Q: What is the target?

A: It is a KTSC domain-containing protein from Acidobacteriota, possibly just one domain of it. The binder is a nanobody.

Q: Here is the target sequence: MPSTVIAAMHYDAASHVLTIVYRGKRGVYHYFEVPPEEYAAFRAATSKGTYLNEIFKPKGYLFERQKASASG

And here is the starting nanobody: QVQLVESGGGLVQAGGSLRLSCTASGYTVSDHAHAWYRQAPGKERELVAAITKMGKISYADSVKGRFTISRDNTKNTVSLQMDSLKPEDTAVYYCNANLFDKDTGDESSFWGQGTQVTVSS

This is the structural model for those sequences.
């Protein structure tokens, strides 16, 4: 199902980097050391927004913002 | 209010050791991911070492076996022990924290002002 906050996801299985392209002005984030089973669960979630905020983000992966898209 | 203050930088001879410390205020270090980055003149900032909320540790290939990241919840610090230092390690070192706000869903990145490490041959 499409998400109101996530425009795209890409997982690099060789590097274990999950890339999330957020809708709006948040930009692109890289999340490091994400296990393949985490990505599989995230991709399969009925609500990706709920999974993101209630399961994924609380696990505290290191992230880097790649593109700053600030309003203002 | 979140603050990160690095200390422990300085001038050291090649082969020597330094221990960097990052003192955090406004949050508990064990609740969030941390990293050390460095930036040498004319180069892009590079990730050196990281520790996630879950305690998973990673290092850049160039520092594996020489550097050790750790955290101390009692002192609310994240440290980088740097052994067998080389001139190539000369850079400004930055402490980074990745915070997640469970109430808003916001992810924020906070940085210290950096500490200079200079390794002389």
């Amino acid at each position: 199902m499409p998400s109101t906050v996530i425009a795209a996801m890409h997982y690099d299985a060789a590097s274990h980097v999950l890339t999330i392209v957020y809708r709006g002005k948040r930009g692109v984030y890289h999340y490091f050391e994400v296990p393949p089973e985490e990505y599989a669960a995230f991709r399969a979630a009925t609500s990706k927004g709920t999974y993101l905020n209630e399961i994924f983000k609380p696990k505290g992966y290191l992230f880097e913002r790649q593109k700053a898209s600030a309003s203002g | 209010q979140v603050q990160l203050v690095e200390s422990g930088g300085g001038l050291v001879q090649a082969g020597g050791s330094l221990r960097l410390s990052c003192t955090a205020s406004g949050y508990t270090v064990s609740d969030h991911a941390h990293a050390w980055y460095r930036q040498a003149p004319g180069k892009e900032r590079e990730l050196v070492a990281a520790i996630t909320k879950m305690g998973k540790i990673s290092y850049a290939d160039s520092v594996k076996g020489r550097f050790t990241i750790s955290r101390d919840n009692t002192k609310n610090t994240v440290s980088l022990q740097m052994d067998s230092l080389k001139p190539e390690d000369t850079a400004v070192y930055y402490c980074n924290a990745n915070l997640f706000d469970k109430d808003t869903g916001d992810e924020s990145s906070f940085w210290g002002q950096g500490t200079q490490v200079t390794v002389s041959s």

Where do they meet?

A: The site centres on the target's stretch from Lys57 to Glu64, which runs from a helix through a loop into a strand, with Tyr31 and Glu33 nearby. Numbering is sequential along each chain, without an antibody scheme. Every structure and outcome here is computed, and none is measured.

Q: The binder's Ala35, in CDR1, rests against the target's Leu62. What does Ala35Asn do?

A: Computed binding goes down sharply, and no reliable placement of the nanobody emerges. A larger, polar amide probably fits badly against the leucine.

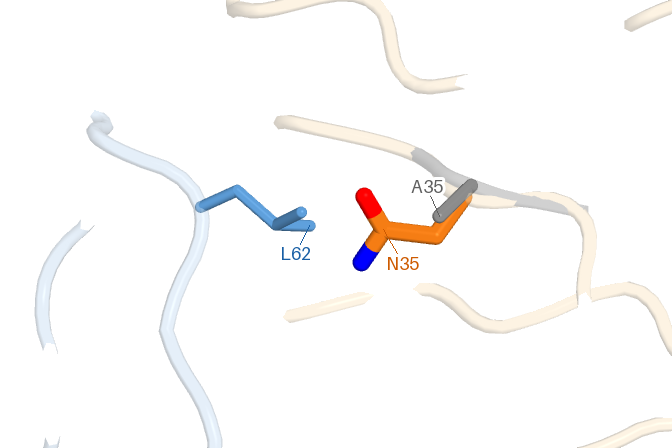
Ala35Asn overlaid on the starting pose by the target's Leu62, with the old side chain gray, the new one orange and target residues blue. The close-ups each come from a single predicted structure, whose polar contacts are dashed; the text follows the consensus of the predictions, so the two can differ.

Q: Ser108, in the binder's CDR3, only grazes the target's Phe63. What about Ser108Val?

A: Predicted affinity is about the same. Valine stays at the margin. Nearby, the binder's Asp106 gains a salt bridge to the target's Arg26, and Glu107 a backbone hydrogen bond to the target's Tyr29, without evident benefit.

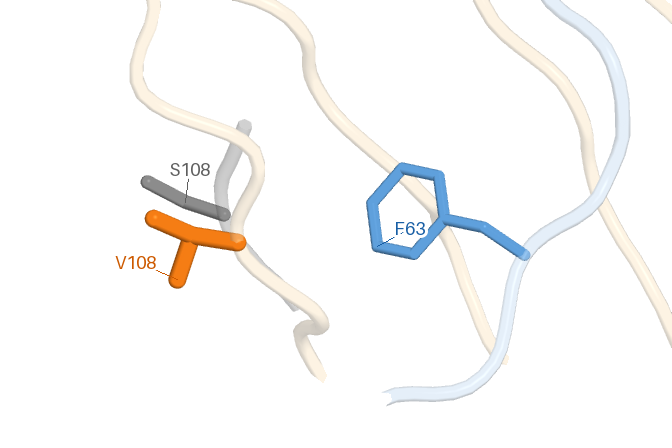
Ser108Val beside the target's Phe63.

Q: The binder's Phe100, also in CDR3, lies against the target's Lys57 and Pro58. How does Phe100Asn fare?

A: It is predicted to destabilize the complex. Asparagine still meets Lys57 but not Pro58, and is probably a poor partner for the hydrocarbon parts of this patch.

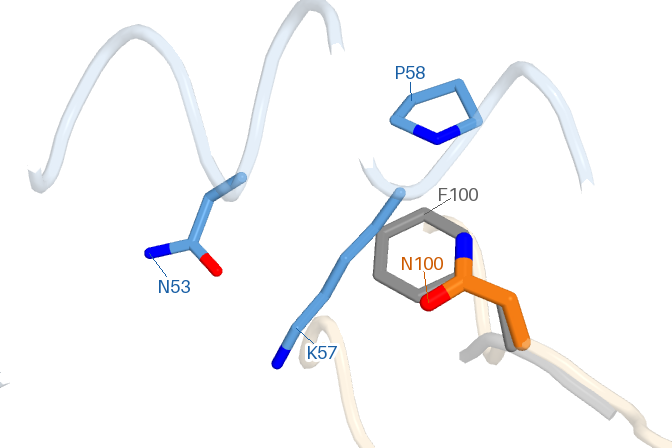
Phe100Asn with the target's Asn53, Lys57 and Pro58.

Q: In CDR2, the binder's Lys53 hydrogen-bonds to the backbone of the target's Pro58, touches Lys59 and Gly60, and bonds backbone to backbone with Gly60. What follows from Lys53Gln?

A: Predicted affinity is far lower, and the binding arrangement becomes uncertain. Lysine's reach and positive charge may be needed where backbone carbonyls emerge from the end of the target's helix.

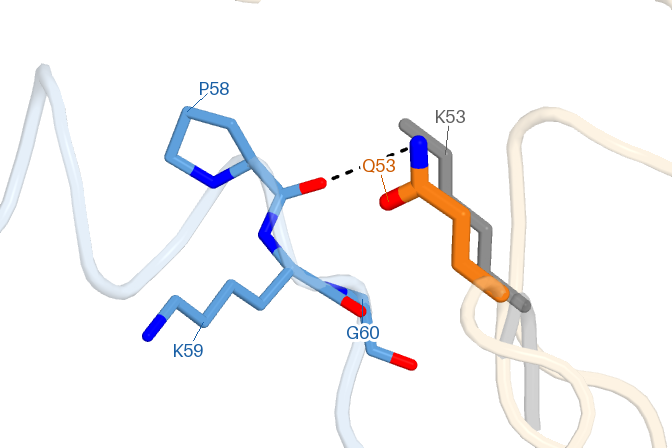
Lys53Gln with the target's Pro58, Lys59 and Gly60.

Q: What if the binder's Ser108, on the fringe of the target's Phe63, takes the mutation Ser108Leu?

A: Computed binding hardly moves. Even this longer side chain only brushes the ring, so it probably buries little extra surface.

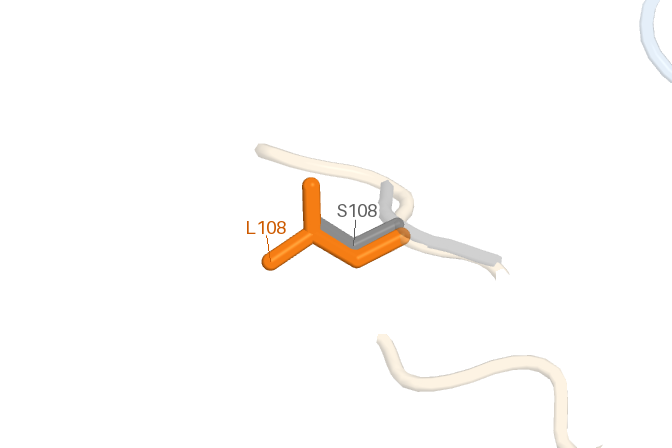
Ser108Leu, with no target residue close enough to be drawn.

Q: The binder's Glu107, in CDR3, hydrogen-bonds to the target's Tyr31, forms a salt bridge with Lys57, and nestles against both and Phe63. What does Glu107Gln do?

A: It leaves predicted affinity essentially unchanged. Glutamine loses the salt bridge but keeps the hydrogen bond and the packing, suggesting that shape and polarity matter more than charge.

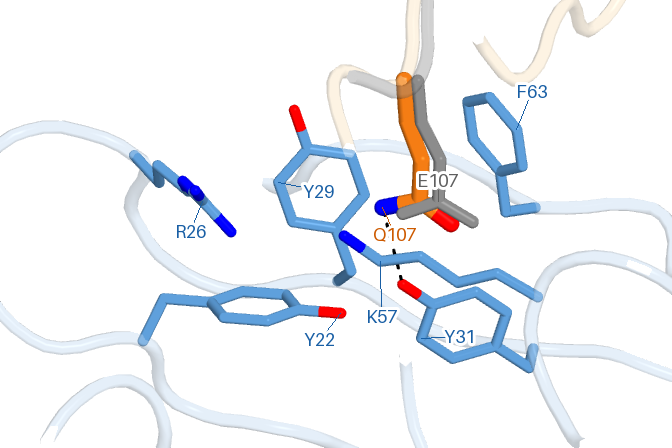
Glu107Gln among target residues including Tyr31, Lys57 and Phe63.

Q: And Glu107Trp, at that same spot among the target's Tyr31, Lys57 and Phe63?

A: Computed binding goes down steeply, with no trustworthy model of the complex. The bulky indole probably cannot fit there, and it cannot accept a hydrogen bond as glutamate does.

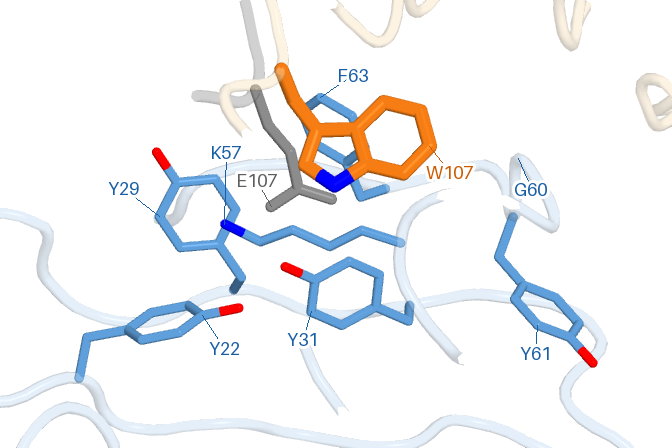
Glu107Trp among target residues including Tyr31, Lys57 and Phe63.

Q: The binder's Thr52, in CDR2, skims the target's Gly60 and Leu62. What about Thr52Val?

A: Predicted affinity stays about level. Valine meets the target's Tyr61, while the binder's Lys53 loses its contacts with the target's Lys59 and Gly60, including the backbone bond. Gain and loss may cancel.

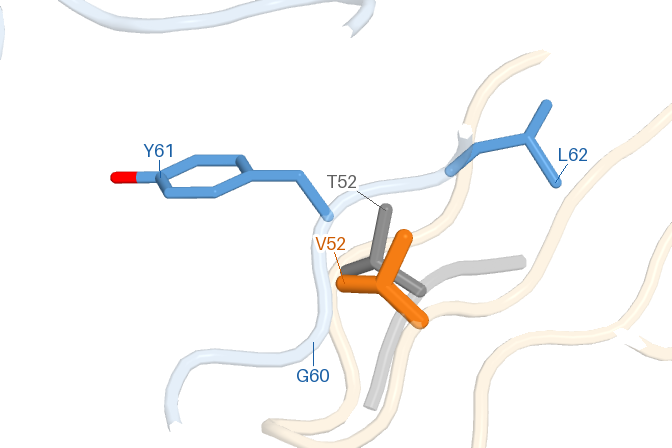
Thr52Val with the target's Gly60, Tyr61 and Leu62.

Q: How does Glu107Asp fare, shortening the binder side chain that reaches the target's Tyr31, Lys57 and Phe63?

A: Predicted affinity is lower. Aspartate keeps the Lys57 salt bridge and the Phe63 contact but loses Tyr31, and the binder's framework Tyr37 loses its hydrogen bond to the target's Glu64. Together with the glutamine result, this suggests that reaching Tyr31 outweighs charge.

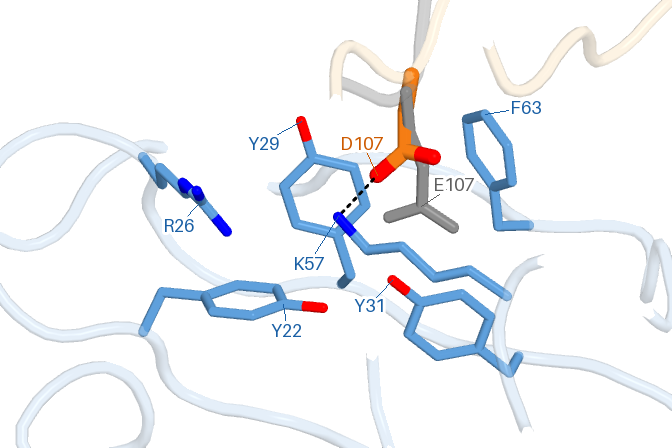
Glu107Asp among target residues including Tyr31, Lys57 and Phe63.

Q: The binder's Ser58, in CDR2, sits against the target's Glu33. What does Ser58His do?

A: Computed binding goes down. Histidine trades that packing for a hydrogen bond to Glu33, so the contacts do not readily explain the decline.

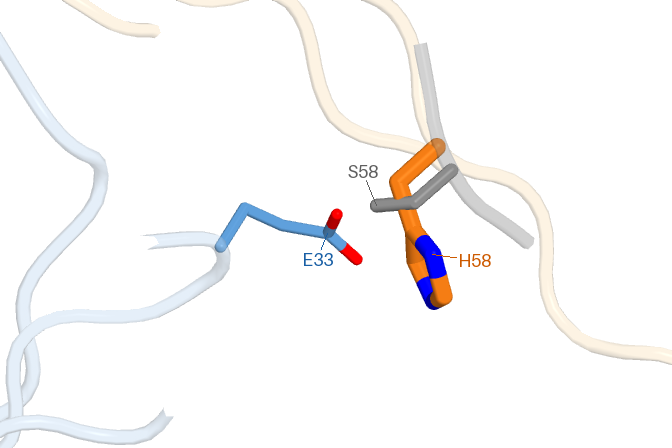
Ser58His beside the target's Glu33.

Q: In CDR3, the binder's Asn98 touches the target's Phe63 and hydrogen-bonds to its backbone. What happens with Asn98Ser?

A: Predicted affinity is much higher, and this becomes the best design so far. Serine keeps both interactions and adds contact with the target's Leu62. Its smaller size probably lets the surfaces settle closer while preserving the hydrogen bond.

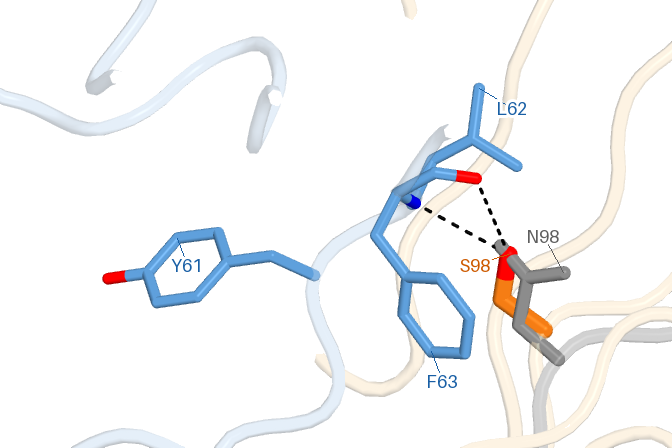
Asn98Ser with the target's Tyr61, Leu62 and Phe63.

Q: With Ser98 carried forward, what does Phe100Leu do where the binder's ring covers the target's Lys57 and Pro58?

A: Computed binding holds roughly steady. Like asparagine, leucine touches Lys57 and loses Pro58. Since only asparagine carries a penalty, hydrophobic character seems more important than the ring or the proline contact.

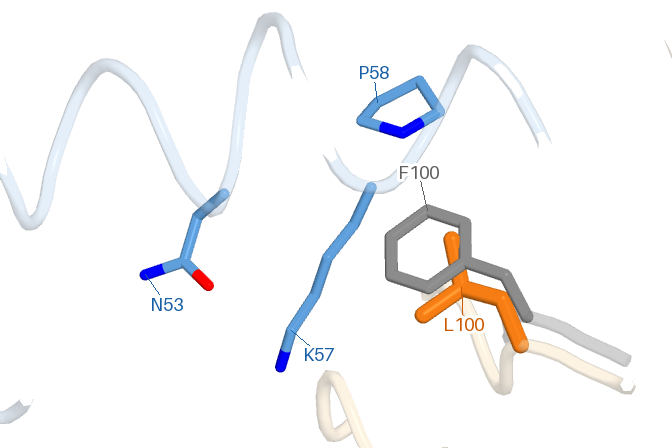
Phe100Leu with the target's Asn53, Lys57 and Pro58.

Q: The backbone of the binder's Gly105, in CDR3, hydrogen-bonds to the target's Lys57. What about Gly105Lys?

A: The mutation is predicted to stabilize the complex, and it joins Ser98 in the best design so far. The backbone bond survives, while lysine lies against the target's Asn53 and forms a salt bridge with its Glu54. The gain likely comes from engaging more of the helix with a complementary charge.

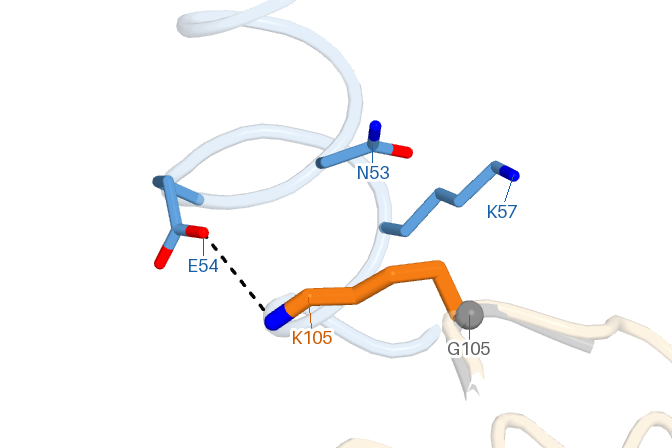
Gly105Lys with the target's Asn53, Glu54 and Lys57.

Q: In this design, the binder's Thr52 makes only faint contact with the target's Gly60. What does Thr52Asp do?

A: Computed binding goes up, so Asp52 is kept too. It meets the target's Tyr61, and two starting contacts return: the binder's Met54 with Tyr61, and its Lys56 with the target's Glu33. Valine also reaches Tyr61, without benefit in the starting design, so aspartate may help by positioning the surrounding loop.

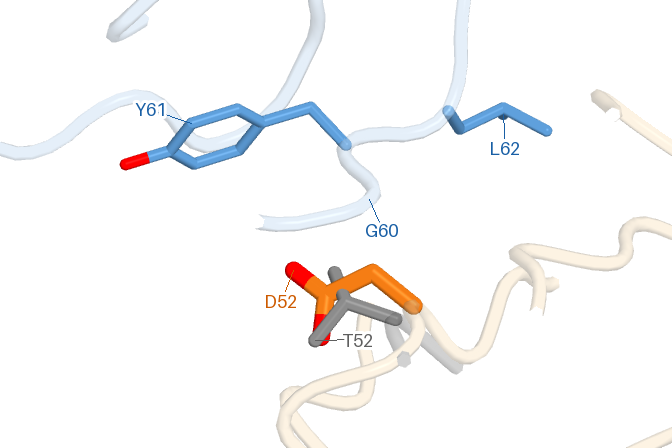
Thr52Asp with the target's Gly60, Tyr61 and Leu62.

Q: The binder's Ser108 still just brushes the target's Phe63. How does Ser108Ala compare with the best design so far?

A: There is no appreciable change in predicted affinity. The contact remains marginal, and the serine hydroxyl appears dispensable.

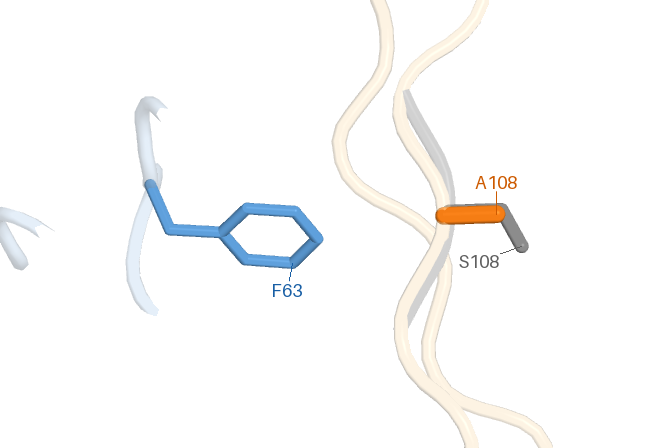
Ser108Ala beside the target's Phe63.

Q: The binder's Ser98 touches the target's Leu62 and Phe63 and bonds to the Phe63 backbone. What about Ser98Gln?

A: It is predicted to destabilize the complex severely. Glutamine keeps those contacts, but the binder's Ala35 loses the target's Leu62 as its Ala50 gains it, and the binder's Ser58 leaves the target's Glu33. The longer side chain probably pushes the interface out of alignment, consistent with serine outperforming asparagine.

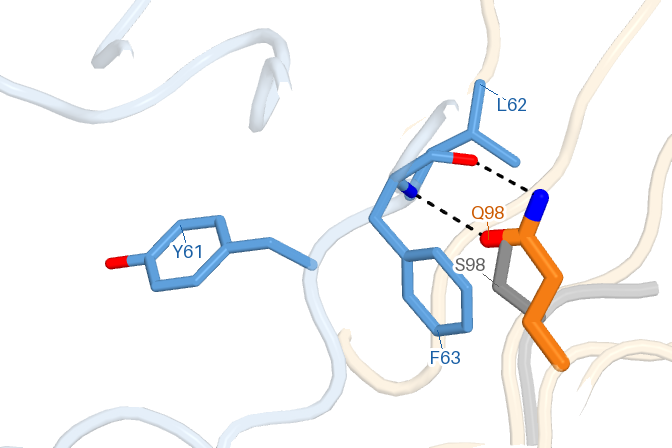
Ser98Gln with the target's Tyr61, Leu62 and Phe63.

Q: What does Ser108Lys do at the binder's glancing contact with the target's Phe63?

A: Computed binding is much the same. Lysine scarcely engages the ring either, suggesting a position too peripheral for size or charge to matter much.

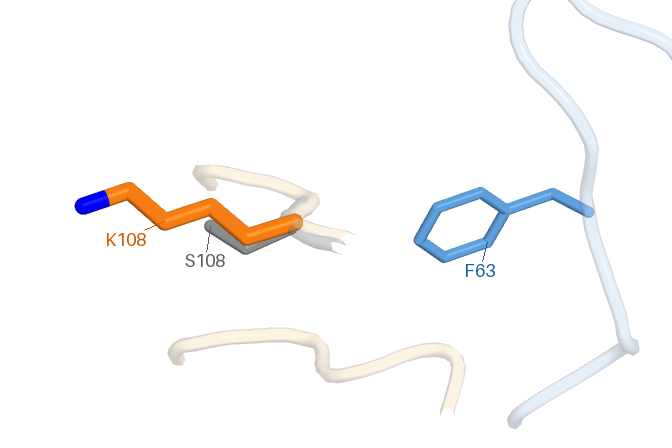
Ser108Lys beside the target's Phe63.

Q: And Ser58Met, where the binder's serine meets the target's Glu33?

A: Predicted affinity is comparable. Methionine stays against Glu33 and also reaches the target's Phe32, with no clear gain. Its flexible chain may be easier to accommodate than histidine's ring.

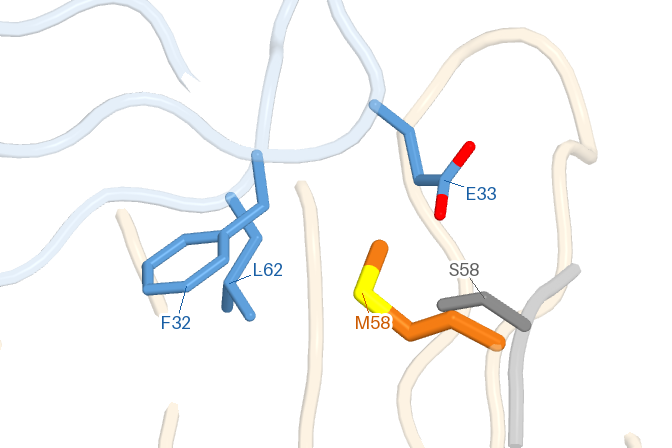
Ser58Met with the target's Phe32, Glu33 and Leu62.

Q: The binder's Lys53 engages the target's Pro58, Lys59 and Gly60. What happens with Lys53Asn?

A: Computed binding goes down heavily. Asparagine merely touches Gly60, with both hydrogen bonds gone, and the binder's Tyr37 loses the target's Glu64. As with glutamine, a shorter, neutral amide seems unable to anchor this loop.

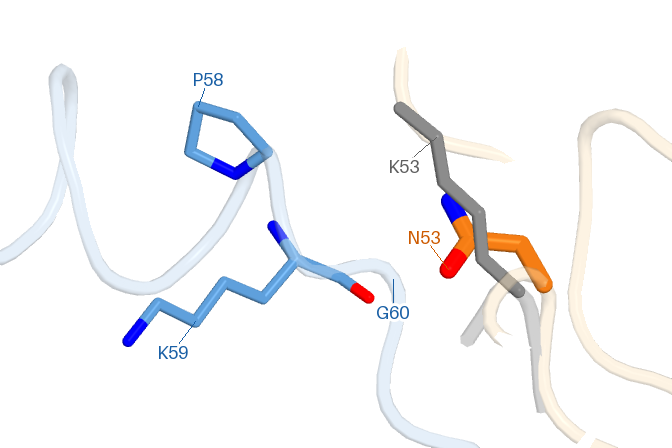
Lys53Asn with the target's Pro58, Lys59 and Gly60.

Q: Which design is best overall?

A: It is Thr52Asp/Asn98Ser/Gly105Lys, with a confidently modelled interface and far higher predicted affinity than the start.

Its sequence is: QVQLVESGGGLVQAGGSLRLSCTASGYTVSDHAHAWYRQAPGKERELVAAIDKMGKISYADSVKGRFTISRDNTKNTVSLQMDSLKPEDTAVYYCNASLFDKDTKDESSFWGQGTQVTVSS

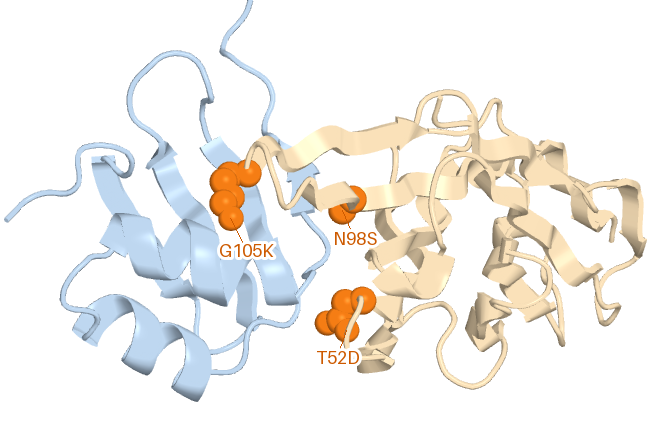
The whole final complex, with the target pale blue, the binder pale orange and the side chains that differ from the start as orange spheres.

Q: What does this target want from a binder?

A: The predictions favor a close fit around the target's Leu62 and Phe63. The binder's Ala33, Ala35 and Leu47 surround the leucine, a small serine at 98 bonds to the Phe63 backbone, and the binder's Tyr37 holds the target's Glu64. In CDR2, they favor lysine at 53 for the target's Pro58 to Gly60 backbone, with aspartate at 52 beside it.

In CDR3, they favor a hydrophobic side chain at 100, lysine at 105 facing the target's Glu54, and glutamate or glutamine at 107, long enough to reach the target's Tyr31. Binder position 108 tolerates every residue tried, and 58 accepts serine or methionine.

They disfavor larger, polar side chains crowding binder positions 35 and 98, neutral amides at 53, asparagine at 100, histidine at 58, and either a shortened or a very bulky residue at 107.